# Nanobody replacements against a phosphopantetheine-binding protein

The target is a phosphopantetheine-binding protein from Alphaproteobacteria.

Target sequence: MTTEIETKVISAIVELLDMDDASAVTSKTRIEDDLGIDSGLLLELFMMLEEQVPDLEIEPAELRPEQFATVESFAALIQSCTKEKVPA

Starting nanobody, numbered sequentially along the chain: QVQLQESGGGLVQPGGSLRLSCTASESSFHILRMGWYRQISGKERELVARINAALGIIDYSDSVKGRFTITRDNTKNTVYLQMNSLKRGDTAVYYCNAGFRFFFIKLNIWGQGTQVTVSS

Structure prediction before any mutation:
Amino acid sequence: MTTEIETKVISAIVELLDMDDASAVTSKTRIEDDLGIDSGLLLELFMMLEEQVPDLEIEPAELRPEQFATVESFAALIQSCTKEKVPA
Amino acid sequence: QVQLQESGGGLVQPGGSLRLSCTASESSFHILRMGWYRQISGKERELVARINAALGIIDYSDSVKGRFTITRDNTKNTVYLQMNSLKRGDTAVYYCNAGFRFFFIKLNIWGQGTQVTVSS
């Protein structure tokens, strides 16, 4: 589960930054410090993930930088904000 | 709407040096990468040097490693290519290239090209 969401996070980062391949990005990669993702790019990243992760509900304006300091912390945040619906 | 302005080309003798510069126009676009490609007459355009925004990765072609240095002035959206120990084989049109992102739009922009000629 975390591996699948982490994979989607890495894929979105690679697309966002137009990187040649994903192997340079790891779970410990720092989103702002290593990748240069500022608030404008972060908003785009959230929007990309909302399209790719079912039932994701995030309010970007309420997030704090420490909650997505690394790829793994960001993936954990995304997982925690993903609602699983029980079929009726 | 985003434009690249190149300068610094010219004629130089073998062993000489030139410095190319390329400035991106001011915009709200995020710069993903900036660098230089060249087209040697009769050949396809090839990478020379590129600075990537992510991870601070700098790519050089093998043919220029140790002789060319790319640097970036983040305050001016400008990259420089310092070309030392120039050889006749470096004669080409050099093109600045930059990748930009605005929202979900990606742009890949080329400069007009500047001629570098290495000849005695």

All structures and effects on binding described here are computed by a prediction model, and none is measured in a laboratory.

1. The first candidate makes the replacements L55G in CDR2 and F100L in CDR3. The starting design has no reliably placed complex, so neither old residue has a known partner. The candidate is predicted to bind worse. Its own position on the target is also uncertain, leaving no contacts to explain the decline, and the starting design remains the running best.

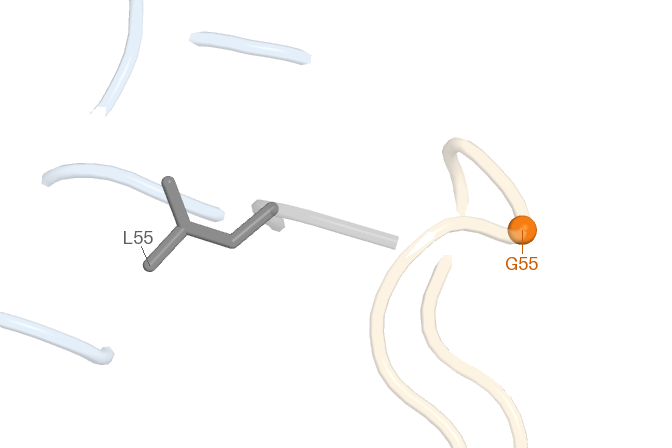
L55G, with the old binder laid onto the new pose and no target residue near enough to draw; in close-ups, old side chains are gray, new ones orange and target residues blue. Only one of the repeated predictions is pictured each time, with dashes for its possible hydrogen bonds; some don't hold up in repeat predictions, and the text doesn't count them.

2. L32M in CDR1 is combined with R101T and K106G in CDR3, again at positions without known partners. This is expected to be a weaker binder than the start and is dropped. It has no dependable pose either. Removing positive charges may be unfavorable against so acidic a target, but that inference rests on the sequences alone.

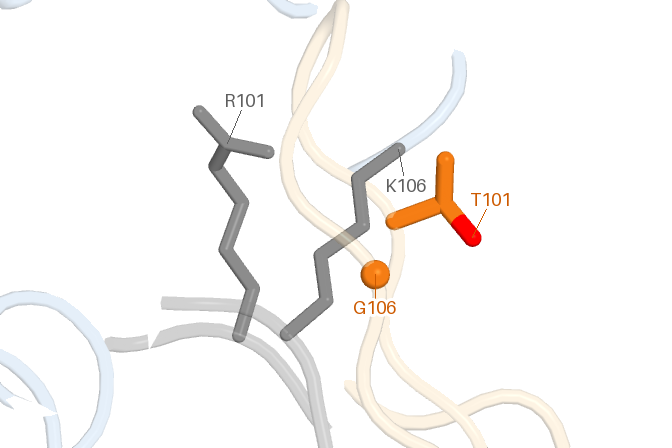
R101T and K106G, with the old binder laid onto the new pose and no target residue near enough to draw.

3. The next replacements are R33Y in CDR1 and N52R in CDR2, where the old residues likewise have no assignable contacts. Predicted binding is far better, and the candidate becomes the running best. A defined complex now appears. R52 forms a salt bridge with D20 and a hydrogen bond to the backbone of D18, both in a target loop, while Y33 grazes D18. Arginine suits such a loop because its guanidinium group can donate hydrogen bonds to carboxylates and backbone carbonyls at once. It probably helps fix the pose, although its share cannot be separated from that of Y33.

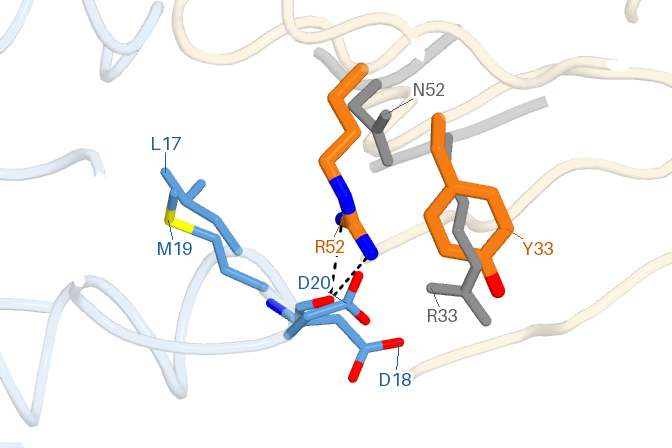
N52R and R33Y beside target residues L17, D18, M19 and D20.

4. R52G replaces the arginine that holds the target's D18 and D20. Alongside it, F103I changes a CDR3 residue that lies against target M47 and makes a backbone hydrogen bond to E44. The pair is expected to hurt greatly and is not kept. The model can no longer place the nanobody with confidence. Glycine offers nothing to the acidic loop, a likely cause, though isoleucine may also fit the helical surface at M47 poorly.

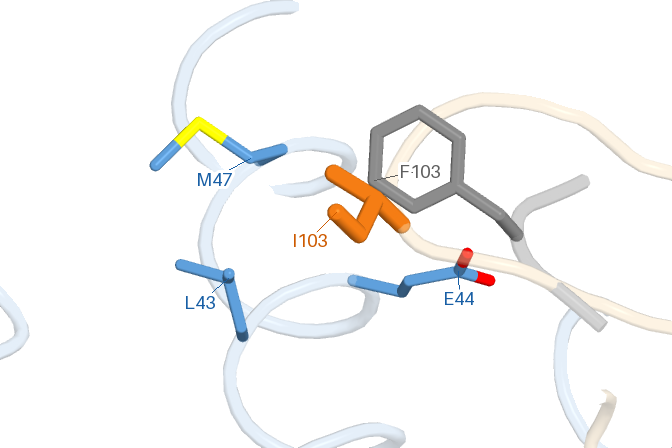
F103I near target residues L43, E44 and M47.

5. This candidate carries L55I, F102W and K106Y. In the running best, L55 nestles against target A24, D34 and L35, with a backbone-to-backbone hydrogen bond to D34. F102 only brushes the target's E44, while K106 forms salt bridges with E15 and D18 and a hydrogen bond to the E15 backbone. The candidate is predicted to bind far worse and is set aside. With no trustworthy pose, the cause is open: isoleucine branches closer to the backbone than leucine, tryptophan adds bulk, and tyrosine gives up a charge.

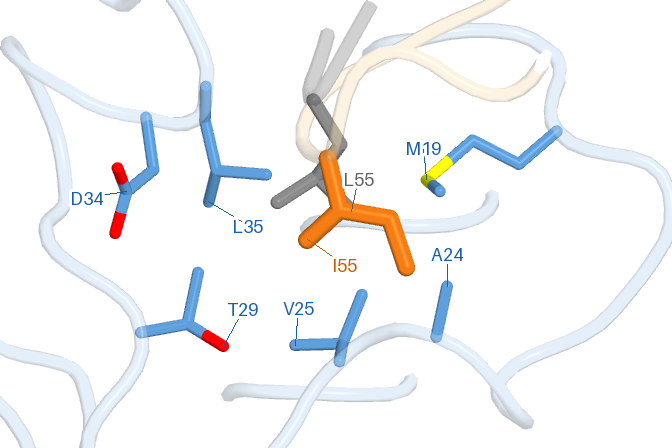
L55I, with the variant laid onto the earlier design's pose, near target residues M19, A24, V25, T29, D34 and L35.

6. R52K exchanges the arginine bound to target D18 and D20 for lysine, and F102G removes a ring that makes only glancing contact with E44. A far weaker binder is expected, so the running best stands. The pose becomes uncertain. Lysine keeps the charge but lacks arginine's broad, planar array of hydrogen-bond donors. Glycine may also loosen CDR3, so the loss cannot be assigned to position 52 alone.

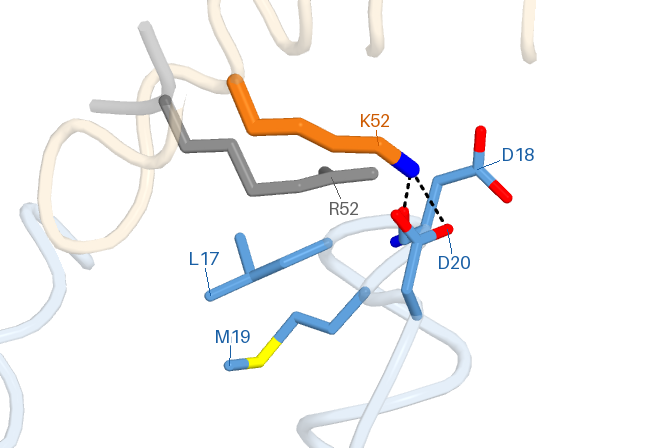
R52K beside target residues L17, D18, M19 and D20.

7. F104M, I105T and K106N alter consecutive CDR3 residues. F104 rests on the target's helical E44, M47 and M48, with a backbone hydrogen bond to E44. I105 has no lasting contact, and K106 pairs with target E15 and D18. The candidate is predicted to bind better, and all three replacements enter the running best. M104 retains the E44 hydrogen bond and the packing on E44 and M47, but not on M48. N106 keeps the bond to the E15 backbone without the salt bridges, and T105 stays clear of the target. Elsewhere, Y33 now packs on target D18, while hydrogen bonds from R101 to the L16 backbone and from the F103 backbone to E44 disappear. Since more is lost than gained, the contacts do not readily explain the improvement.

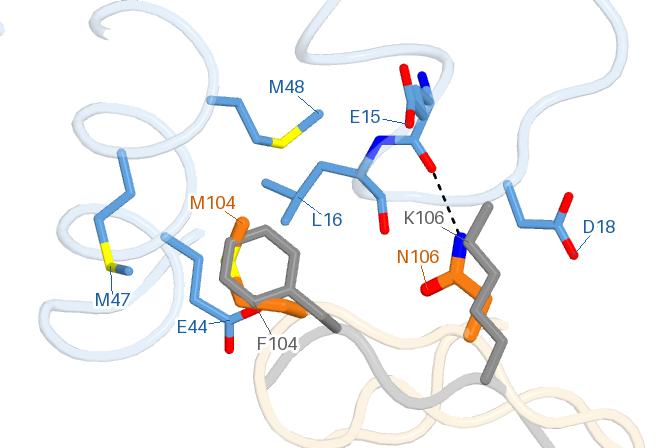
F104M and K106N with target residues E15, L16, D18, E44, M47 and M48.

8. Two leucines become isoleucines in L32I and L55I. L32 lies against target L17, and L55 sits on A24, D34 and L35, bonded to the D34 backbone. These replacements are expected to hurt severely and are discarded. No reliable complex remains. Size and hydrophobicity are essentially unchanged, which points to shape: a branch next to the backbone may spoil the packing or the loop conformation. L55I also features in candidate 5, making it a suspect without isolating it.

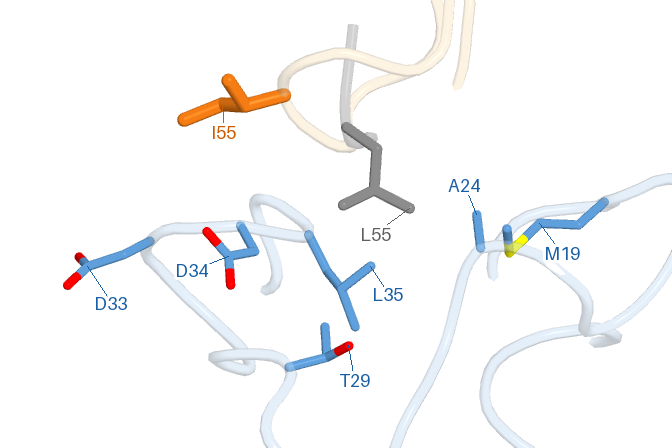
L55I near target residues M19, A24, T29, D33, D34 and L35.

9. Here the replacements are R50K, R101Y and F103Q. R50, in CDR2, forms a salt bridge with target D20. R101 lies across the target's L16 and L41 and pairs with E44, while F103 lightly touches E44 and M47. The prediction is for far worse binding, and the candidate is dropped. Its placement is too uncertain to give contacts. Arginine plausibly fits position 101 because its aliphatic stem can cover leucines while its tip meets a carboxylate, and tyrosine cannot supply that charge. The other replacements may add to the loss.

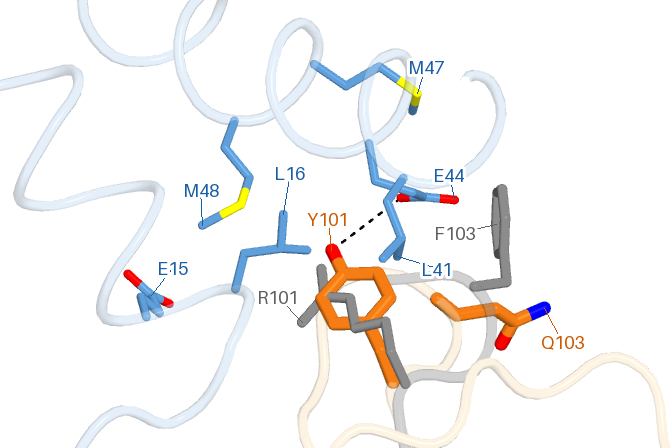
R101Y and F103Q with target residues E15, L16, L41, E44, M47 and M48.

10. H30V changes a CDR1 residue resting on target L41, and A54W a CDR2 residue resting on target L35. The result is expected to be a far weaker binder and is not carried forward. A pose survives, in which V30 hardly reaches L41, W54 spreads over L17, M19 and L35, and F103 packs on E44. However, R52 loses its hydrogen bond to the target's D18 backbone, and the binder's D59 is no longer close to the like-charged D20. The large indole may displace CDR2 from the acidic loop, so that the extra hydrophobic contact comes at the cost of a polar anchor. Thinner packing at position 30 could also contribute.

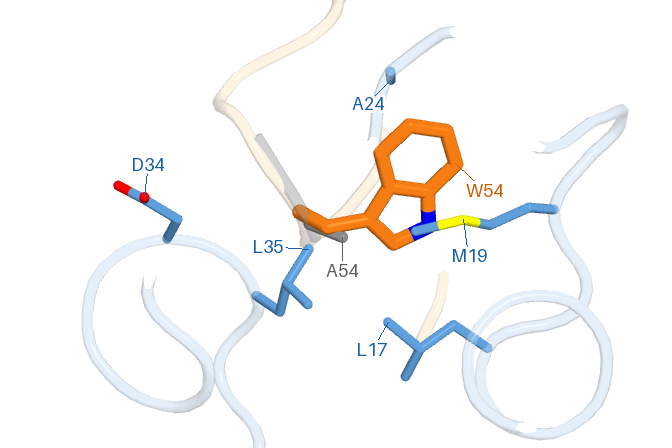
A54W among target residues L17, M19, A24, D34 and L35.

11. R101S shortens the side chain that covers target L16 and L41 and pairs with E44, while F103W enlarges the ring at the edge of E44 and M47. The candidate is predicted to bind far worse, leaving the running best unchanged. No credible pose is found. Serine has neither arginine's reach nor its charge, which echoes candidate 9, but both candidates also alter position 103.

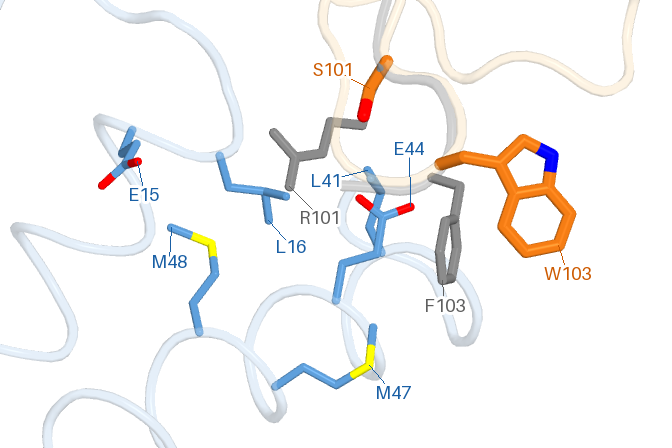
R101S and F103W with target residues E15, L16, L41, E44, M47 and M48.

12. R52Y is paired with N106K, a return to the original lysine. In the running best, R52 bonds to the backbone of target L17 and D18 and forms a salt bridge with D20; N106 bonds to the E15 backbone. Predicted binding is much worse, and neither replacement is kept. Y52 makes only a hydrogen bond to D20. K106 keeps the E15 backbone bond, regains its salt bridges with E15 and D18 and packs on D18, and F103 recovers its backbone bond to E44. These gains evidently fail to compensate, suggesting that arginine's grip on the loop matters more.

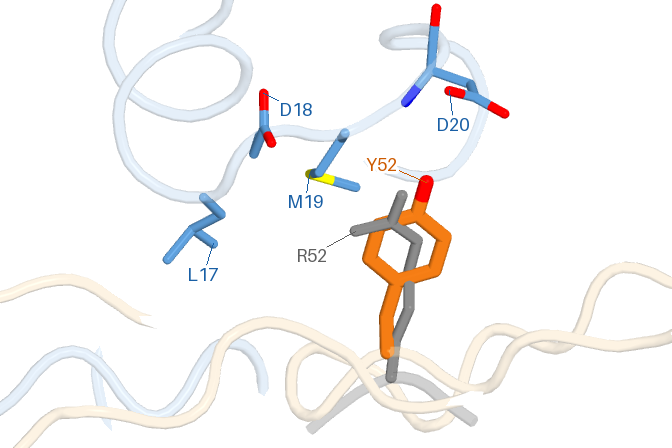
R52Y beside target residues L17, D18, M19 and D20.

13. R52L, L55P and D59S all fall in CDR2. R52 holds the target's L17, D18 and D20, L55 contacts A24, D34 and L35, and D59 sits near the like-charged D20. Together they are expected to hurt badly, and the candidate is abandoned. The complex is no longer well defined. Leucine cannot make arginine's polar bonds, and proline restricts the backbone and lacks an amide hydrogen. Any relief of repulsion from D59S may be masked by these changes.

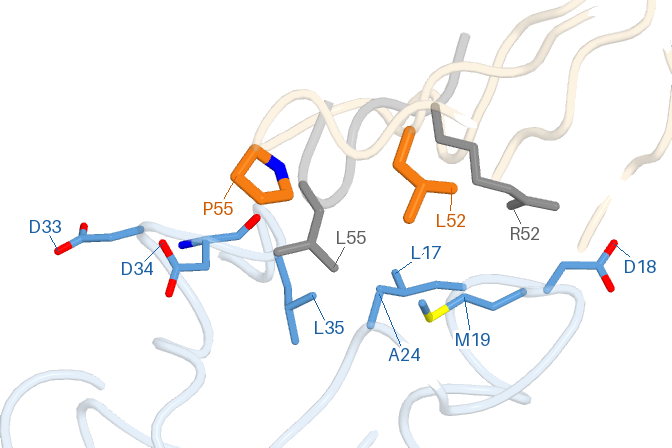
L55P and R52L with target residues L17, D18, M19, A24, D33, D34 and L35.

14. R101I replaces the arginine spanning target L16, L41 and E44, and N106W the asparagine bonded to the E15 backbone. This candidate is expected to be a much weaker binder and is also dropped. It cannot be docked with confidence. Isoleucine could serve the leucines but not the glutamate, so hydrophobicity alone seems insufficient at position 101, though the bulky tryptophan may be equally responsible.

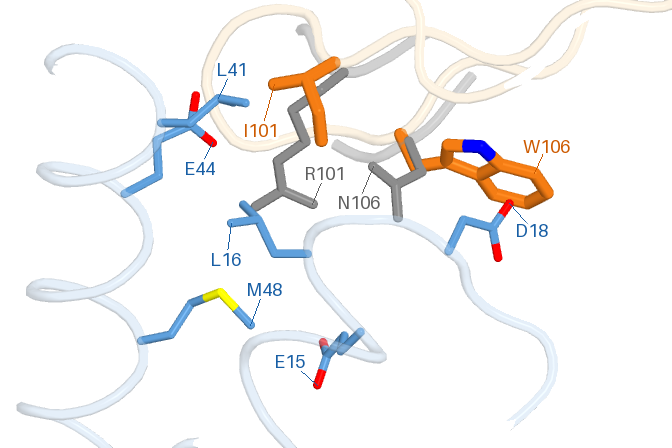
R101I and N106W, with the variant laid onto the earlier design's pose, near target residues E15, L16, D18, L41, E44 and M48.

15. R52K returns, now with the reversion M104F. R52 engages target L17, D18 and D20, while M104 packs on E44 and M47 and bonds to E44 through its backbone. The candidate is predicted to bind far worse, so the running best is retained. K52 keeps the D20 salt bridge but loses the bonds to the target backbone. F104 keeps the E44 hydrogen bond and packs on M47 and M48. Y33 no longer packs on target D18, and N106 loses its bond to E15. As in candidate 6, charge alone appears inadequate at position 52, although M104F may share the blame.

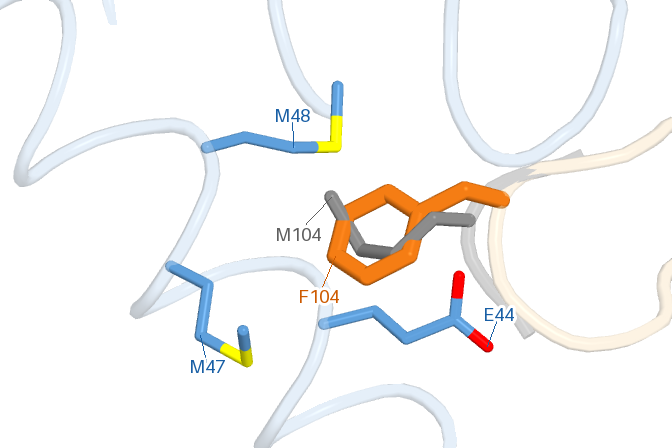
M104F with target residues E44, M47 and M48.

16. S28G in CDR1 and F100L in CDR3 change residues with no persistent target contact. They are expected to help, and the candidate becomes the running best. Neither new residue has a steady contact either, but F103 now packs on target E44. The effect is probably indirect, perhaps through loop conformation. F100L also appears in the poorer candidate 1, with a different partner and background, so its own contribution is unknown.

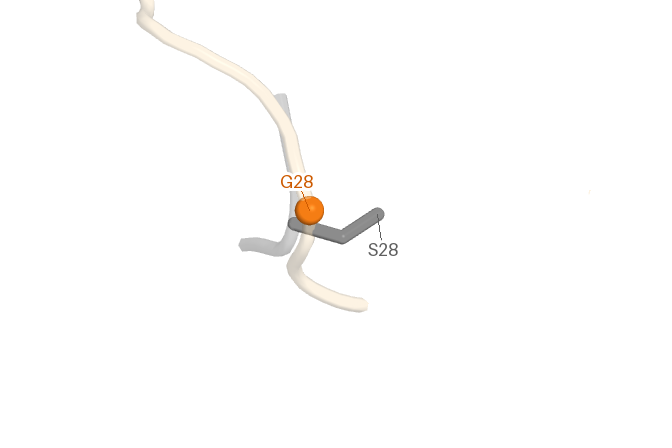
S28G, with no target residue near enough to draw.

The best design overall is candidate 16, which carries S28G, R33Y, N52R, F100L, F104M, I105T and K106N. It is predicted to bind far better than the start, with moderate confidence in the modelled interface.

Final sequence: QVQLQESGGGLVQPGGSLRLSCTASESGFHILYMGWYRQISGKERELVARIRAALGIIDYSDSVKGRFTITRDNTKNTVYLQMNSLKRGDTAVYYCNAGLRFFMTNLNIWGQGTQVTVSS

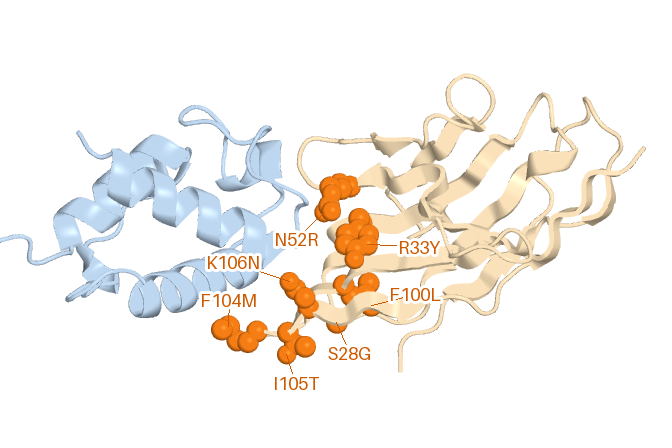
The whole final complex, with the target pale blue, the binder pale orange and side chains that differ from the start as orange spheres.

The predictions favor a binder that meets this target's acidic residues with arginine and covers the hydrophobic patches between them. The best-supported choice is arginine at position 52, which reaches both the target's D20 and the backbone of L17 and D18. Every candidate with glycine, lysine, tyrosine or leucine there is predicted to bind far worse. R50 and Y33 help surround the same loop, through a salt bridge to D20 and through packing and a hydrogen bond with D18. Arginine is also favored at 101, where it joins target L16 to E44.

For packing, the predictions favor leucine at 32 against target L17, a small residue at 54 against L35, and leucine at 55 against A24, D34 and L35, with its backbone bonded to D34. H30 packs on target D38 and L41 and hydrogen-bonds to D38. In CDR3, F103 and M104 cover the target's E44 and M47, and a neutral asparagine at 106 suffices to bond to the E15 backbone.

The changes to avoid are loss of these arginines, even to lysine, isoleucine or proline at 55, and tryptophan at 54. Additional salt bridges or packing do not by themselves signal better predicted binding. Because every candidate combines replacements, these preferences remain inferences, firmest where several candidates agree.